# Tuning a minibinder against a NUDIX hydrolase

The starting design was a 91-residue helical minibinder that lay against a Bacteroidota NUDIX hydrolase using its first and third helices.

Target: MSEINAFTIRVYGLLISEGSLLLSQENIYGSIYTKLPGGGLEFGEGTIECLQREFVEEANLAIRVDNHFYTTEEFVASAFNAKMQVMSIYYTVSCADLSPLSHLPQSDFKKHGDQKLFWKKLSELSTKDVDLSIDKIVIEKLLQGLKTIQS

Starting binder: MRLSRRTERRLLAYGKRSFTRMTRNASRRYGTPAQRRQLRRLFRRVLRASDPLMRRLIFAYRLFKYAAMFGDPRRAFRDLVRAIARILRQQ

Computed backbone of the complex, before any changes:
Amino acid sequence: MSEINAFTIRVYGLLISEGSLLLSQENIYGSIYTKLPGGGLEFGEGTIECLQREFVEEANLAIRVDNHFYTTEEFVASAFNAKMQVMSIYYTVSCADLSPLSHLPQSDFKKHGDQKLFWKKLSELSTKDVDLSIDKIVIEKLLQGLKTIQS
Amino acid sequence: MRLSRRTERRLLAYGKRSFTRMTRNASRRYGTPAQRRQLRRLFRRVLRASDPLMRRLIFAYRLFKYAAMFGDPRRAFRDLVRAIARILRQQ
Repeated sequence: MSEINAFTIRVYGLLISEGSLLLSQENIYGSIYTKLPGGGLEFGEGTIECLQREFVEEANLAIRVDNHFYTTEEFVASAFNAKMQVMSIYYTVSCADLSPLSHLPQSDFKKHGDQKLFWKKLSELSTKDVDLSIDKIVIEKLLQGLKTIQS
Repeated sequence: MRLSRRTERRLLAYGKRSFTRMTRNASRRYGTPAQRRQLRRLFRRVLRASDPLMRRLIFAYRLFKYAAMFGDPRRAFRDLVRAIARILRQQ
């Protein structure tokens, strides 16, 4: 194990519309990962600005960041760089105008960095729908919250 | 129904500002003085970039972030500046 010597701060959004959650697929050096939309915090921005920027870049959406949902509570090494420790922050978000999603270019995922967004029905959602460990925790918490409301 | 022209302009303008800010900040950490001078000239051309061209610039920035994370951020930044120049020449 390489010595951890840096942090990466990641910010992600839970966007729910009409009973579905927005997910993202991305080609990262030849492997396809399904994850929540978001990305790395840049120097000179806060977490809310970061998430708004990421949703414009990935989804072509102008979102409102509503509430904090989850921040990582245990040590997590980056799946992509063994020298980095990850801190991930999740917010619930909303969007008044989802029509920009229909104008995003299509992707066949052949190139590193290619990305696609899609809706997953909450009734069909499980932790198997995302690939990264922190996202699985978040999905579990989301589903548990939904069961409490419906019970 | 098509995305409104006003919304398209707002999202494009936001992307230009966001890209410029992020790239300028990266140049302070990883760029040479010559690269920073080149970028100031290139940023003026970003103001006129079309939406497809801006998508290519934003994608190049994402590749820079992965390359910097996995390797040498100074070399990754040099490659980013070259990519920006190449993309803008096709404008």

The binder's first helix ran along the target helix carrying Arg53 and Val56. Its third helix faced the target's acidic Glu26, Glu42, Glu54 and Glu57 and reached the aromatic Tyr29 and Phe80. All structures and binding outcomes here were computed, not measured.

## Trial 1: Tyr66Arg

The complex bearing Tyr66Arg was predicted to be far looser than the starting one. On the third helix, Tyr66 had hydrogen-bonded to target Glu26 and nestled against Ile28, Tyr29 and His112. The variant could not be placed reliably, but arginine probably made a poor replacement for the ring.

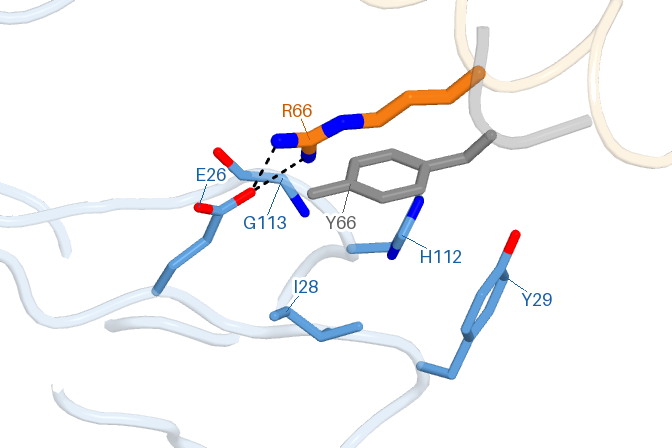
Tyr66Arg near target Glu26, Ile28, Tyr29 and His112, with the old side chain gray, the new one orange and target residues blue. Only one of the repeated predictions is pictured each time, with dashes for its possible hydrogen bonds; only those that persist from model to model count as bonds in the text.

## Trial 2: Met22Phe + Arg62Glu

Our model estimated that Met22Phe + Arg62Glu sharply diminished binding, and it found no dependable pose. First-helix Met22 had rested on target Glu42 and Arg53, while third-helix Arg62 had formed a salt bridge with target Glu26. Reversing that charge may have caused repulsion, though the bulkier phenylalanine could also have contributed.

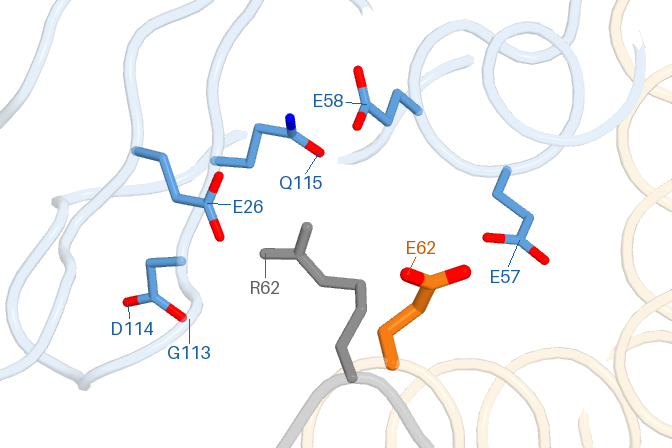
Arg62Glu, laid onto the earlier design's pose, near target Glu26, Gly113 and Gln115.

## Trial 3: Met1Tyr + Phe59Trp

For Met1Tyr + Phe59Trp, the predicted verdict was strongly unfavorable. The binder's terminal Met1 had made no lasting contact, whereas Phe59 had lain against target Gly113. Tryptophan may have been too large there, but the variant's position was too uncertain to tell.

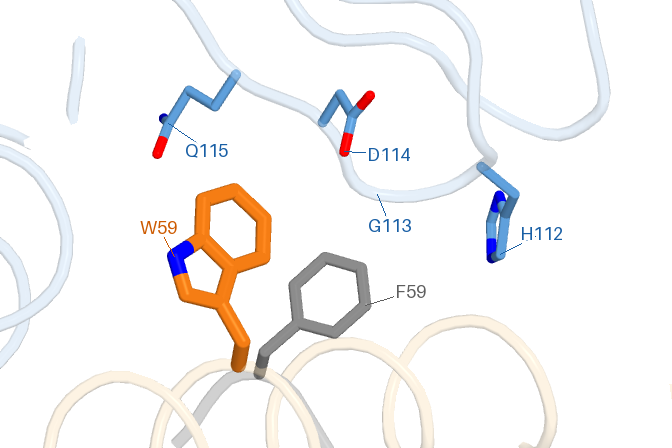
Phe59Trp beside target His112, Gly113, Asp114 and Gln115.

## Trial 4: Ile58Val + Phe70Met

With Ile58Val + Phe70Met, predicted affinity climbed, and both substitutions were kept. These third-helix positions retained their partners: Val58 touched target Glu57, and Met70 lay against target Tyr29 and Phe80. Binder Leu11 also reached target Ala62. Smaller or more flexible side chains may have settled in more easily, but the contacts singled out neither substitution.

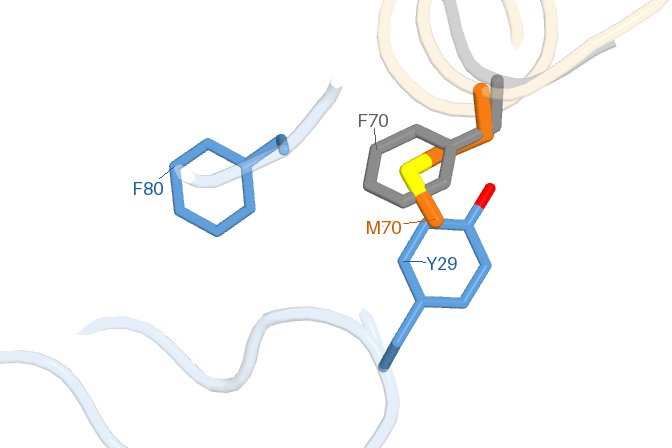
Phe70Met beside target Tyr29 and Phe80.

## Trial 5: Met70Leu

The Met70Leu variant was predicted to fall far short of the best design so far, and its placement was unreliable. Methionine and phenylalanine had both reached target Tyr29 and Phe80. Leucine, shorter and branched, perhaps fitted those rings poorly despite being hydrophobic too.

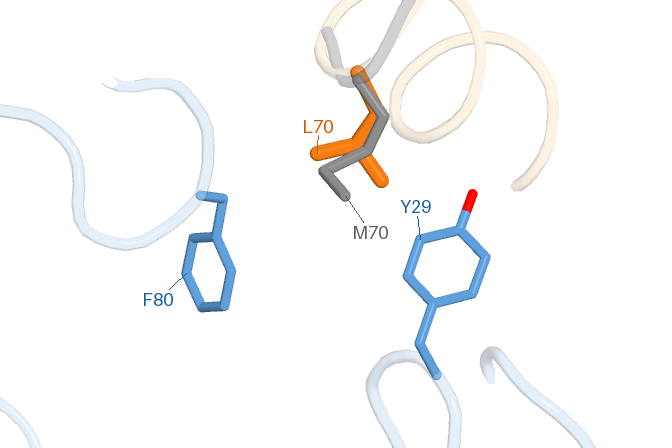
Met70Leu next to target Tyr29 and Phe80.

## Trial 6: Ser18Ile + Arg55Gly

Ser18Ile + Arg55Gly badly hurt predicted binding and left no trustworthy pose. Binder Ser18 had sat against target Arg53, and binder Arg55 against target Pro105. Isoleucine might have crowded the first contact, while glycine removed a side chain and could have destabilized the third helix.

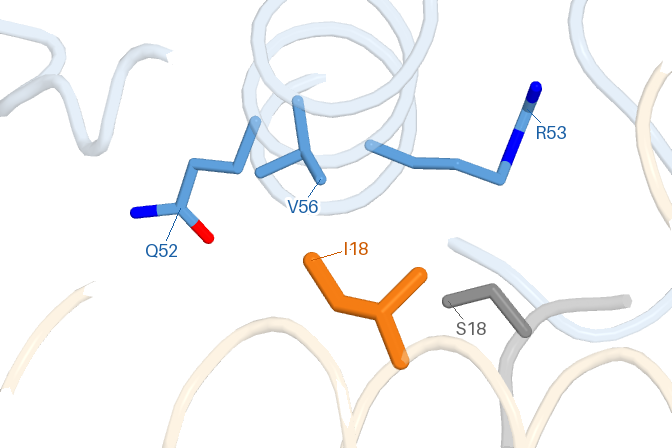
Ser18Ile near target Gln52, Arg53 and Val56.

## Trial 7: Tyr61Lys

The modelled complex with Tyr61Lys was much tighter than that of the best design so far, and the lysine stayed. On the third helix, Tyr61 had hydrogen-bonded to target Glu42. Lys61 formed salt bridges with both Glu42 and Glu57, which apparently outweighed the nearby positive charge of target Arg53. Meanwhile, binder Met22 lost touch with that arginine.

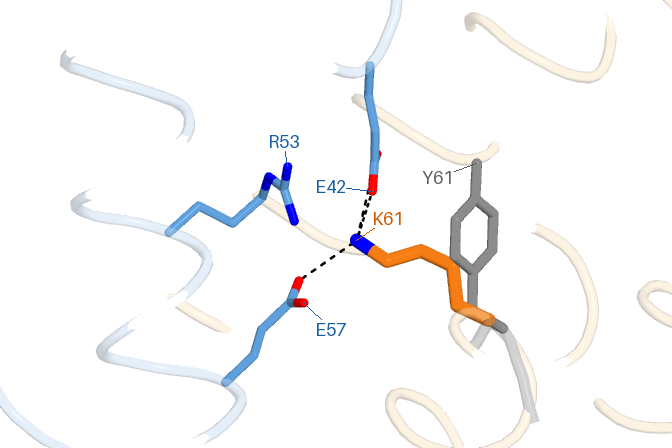
Tyr61Lys among target Glu42, Arg53 and Glu57.

## Trial 8: Met22Ser

Our model estimated that Met22Ser boosted binding, so it was carried forward. Methionine had merely leaned on target Glu42, whereas serine hydrogen-bonded to it, probably a better match for a carboxylate. Elsewhere, binder Leu3 gained contact with target His103 and binder Leu11 with target Pro100, although binder Arg62 lost its salt bridge to target Glu26.

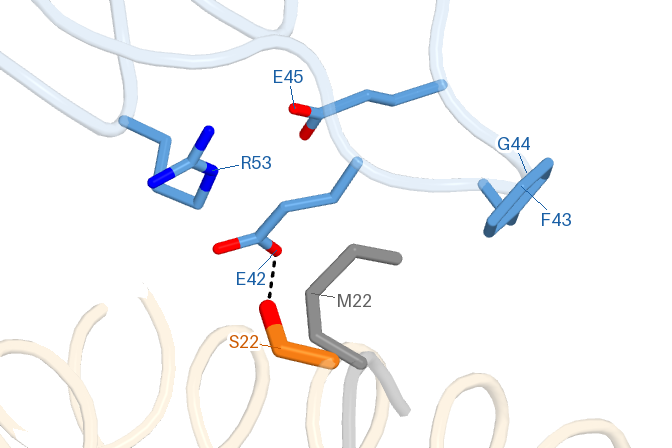
Met22Ser near target Glu42, Phe43, Glu45 and Arg53.

## Trial 9: Ser22Leu + Arg62Gln

The computed verdict on Ser22Leu + Arg62Gln was heavily unfavorable. Leu22 touched target Glu42, Glu45 and Arg53 but gave up serine's hydrogen bond. Gln62 hydrogen-bonded to target Glu57 instead of the Gly113 backbone, and the recent Leu3 and Leu11 contacts vanished. Either a greasy side chain among charges or the lost positive charge could have been responsible.

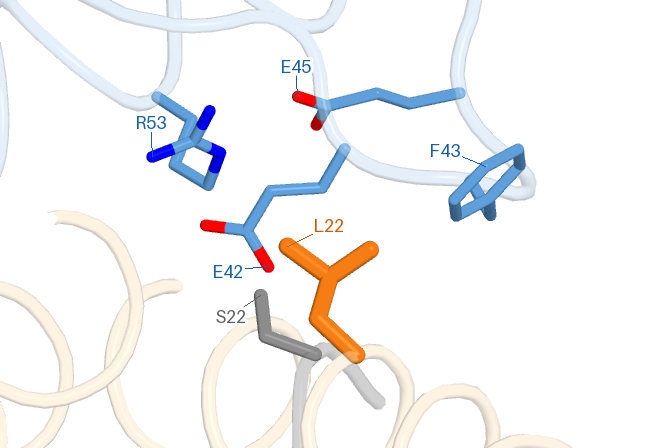
Ser22Leu near target Glu42, Glu45 and Arg53.

## Trial 10: Arg62Lys

With Arg62Lys, predicted affinity was essentially preserved, and the design retained arginine. Lysine kept the hydrogen bond to the target's Gly113 backbone, restored the Glu26 salt bridge and hydrogen-bonded to Gln115. Why these additions brought no clear gain was not apparent.

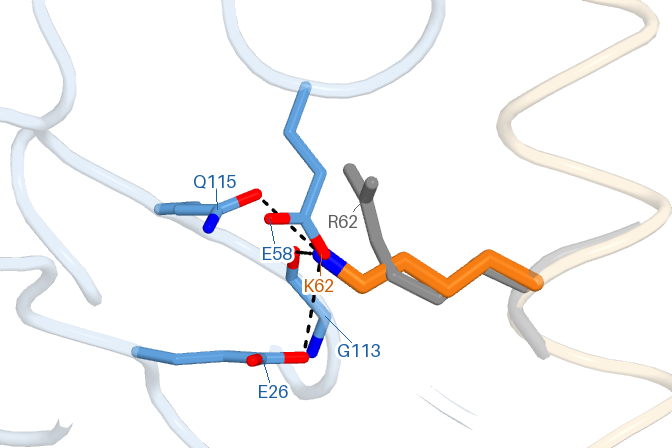
Arg62Lys near target Glu26, Gly113 and Gln115.

## Trial 11: Tyr30Trp + Lys65Arg

The Tyr30Trp + Lys65Arg variant underperformed the best design so far in predicted binding. Binder Tyr30 had only grazed target Phe43, and tryptophan found no stable partner. Binder Lys65 had hydrogen-bonded to the target's Gly40 backbone and paired with Glu42 and Glu54. Arginine kept Glu54 and gained Glu57 but lost Gly40 and Glu42, possibly a poor trade.

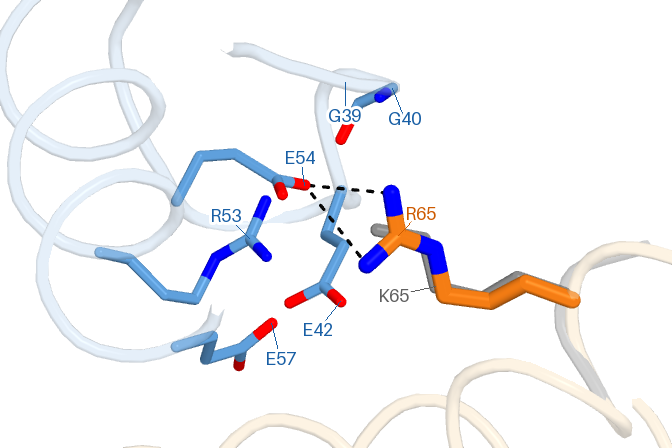
Lys65Arg near target Gly40, Glu42, Glu54 and Glu57.

## Trial 12: Gly15Leu + Arg62Lys

Gly15Leu + Arg62Lys helped predicted binding, and both were adopted. On the first helix, Gly15 had made no steady contact. Leucine reached target Val56 and Glu57, and neighboring Leu11 regained Val56. Lys62 repeated its contacts from trial 10, where it had been neutral alone, so the gain probably came from leucine's added packing or its stronger helix preference.

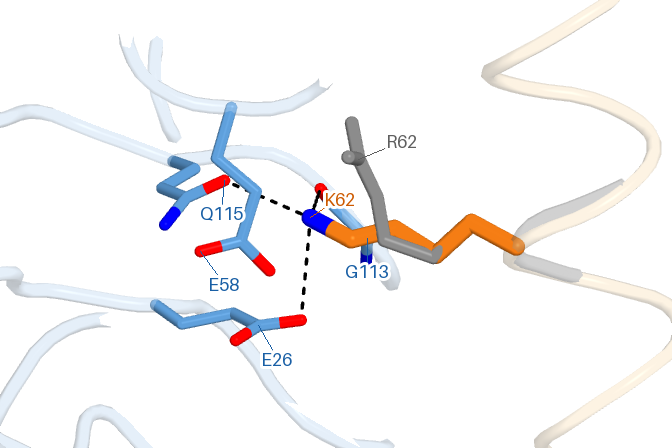
Arg62Lys beside target Glu26, Glu58, Gly113 and Gln115.

## Trial 13: Met1Gly + Asp51Glu

The complex bearing Met1Gly + Asp51Glu was predicted to be about as tight as that of the best design so far, and neither substitution was kept. Met1's backbone had by now hydrogen-bonded to target His103, while Gly1 only brushed target Ser99. Binder position 51 made no consistent contact with either side chain. Both positions seemed peripheral.

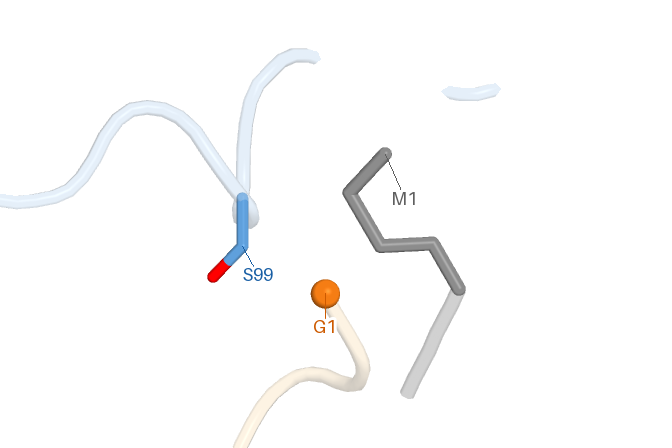
Met1Gly near target Ser99, with the old binder laid onto the new pose.

## Trial 14: Leu15Tyr + Arg29Glu

Our model estimated that Leu15Tyr + Arg29Glu diminished binding. Tyr15 hydrogen-bonded to target Asn60 and the Val56 backbone but lost leucine's contact with Glu57. At binder position 29, glutamate touched target Phe43 as arginine had. Poorer packing or negative charge near an acidic surface might have explained the decline.

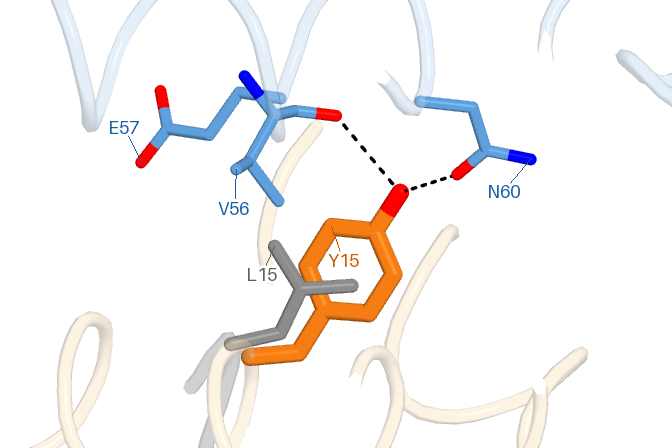
Leu15Tyr near target Val56, Glu57 and Asn60.

## Trial 15: Lys65Arg + Met69Arg

For Lys65Arg + Met69Arg, the predicted verdict was unfavorable. This time Arg65 kept lysine's hydrogen bond and salt bridges and added target Glu57. Arg69 held on to target Phe80 and Asn81 but lost methionine's contact with Met84. Both new arginines approached target Arg10, so repulsion was a plausible cost.

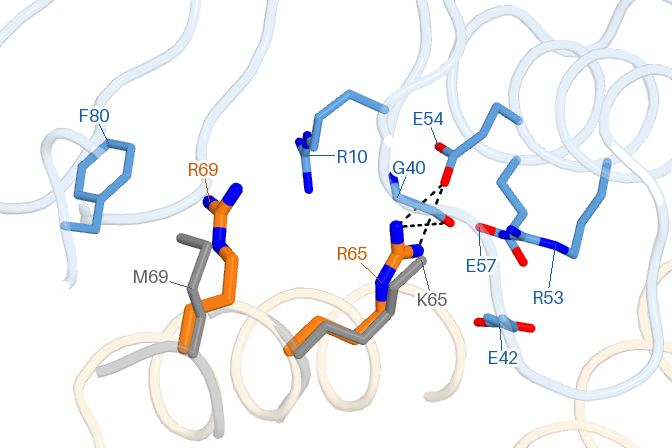
Lys65Arg + Met69Arg near target Arg10, Glu42, Glu54, Glu57 and Phe80.

## What this target wants

The best design overall came from trial 12 and carried Gly15Leu + Met22Ser + Ile58Val + Tyr61Lys + Arg62Lys + Phe70Met. It was predicted to bind far better than the start, with a confidently modelled interface.

Final binder: MRLSRRTERRLLAYLKRSFTRSTRNASRRYGTPAQRRQLRRLFRRVLRASDPLMRRLVFAKKLFKYAAMMGDPRRAFRDLVRAIARILRQQ

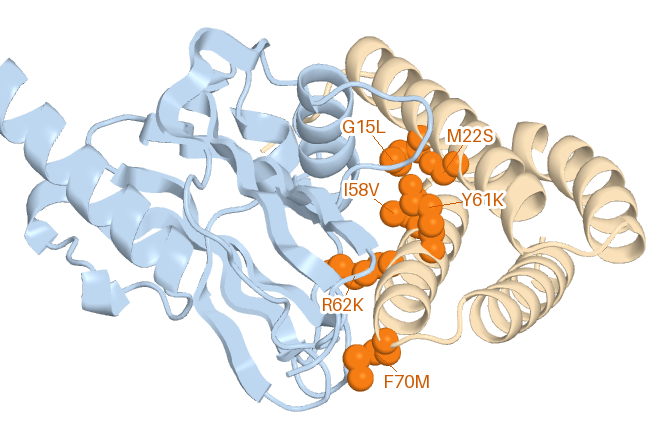
The final complex, with the target pale blue, the binder pale orange and side chains that differ from the start as orange spheres.

The predictions favored positive charge facing the target's glutamates: lysine at binder positions 61 and 65, and lysine or arginine at 62. They also favored a small hydrogen-bonding serine at 22, against target Glu42. Around these polar contacts, the preferred packing came from binder Leu11, Tyr14 and Leu15 near target Val56, and from binder Tyr66, Met69 and Met70 around target Tyr29 and Phe80.

The clearest substitutions to avoid were Tyr66Arg and Met70Leu. Paired substitutions cautioned, less conclusively, against bulk at binder positions 18, 22 and 59, loss of positive charge at 62, and arginine at 65 or 69, within reach of target Arg10.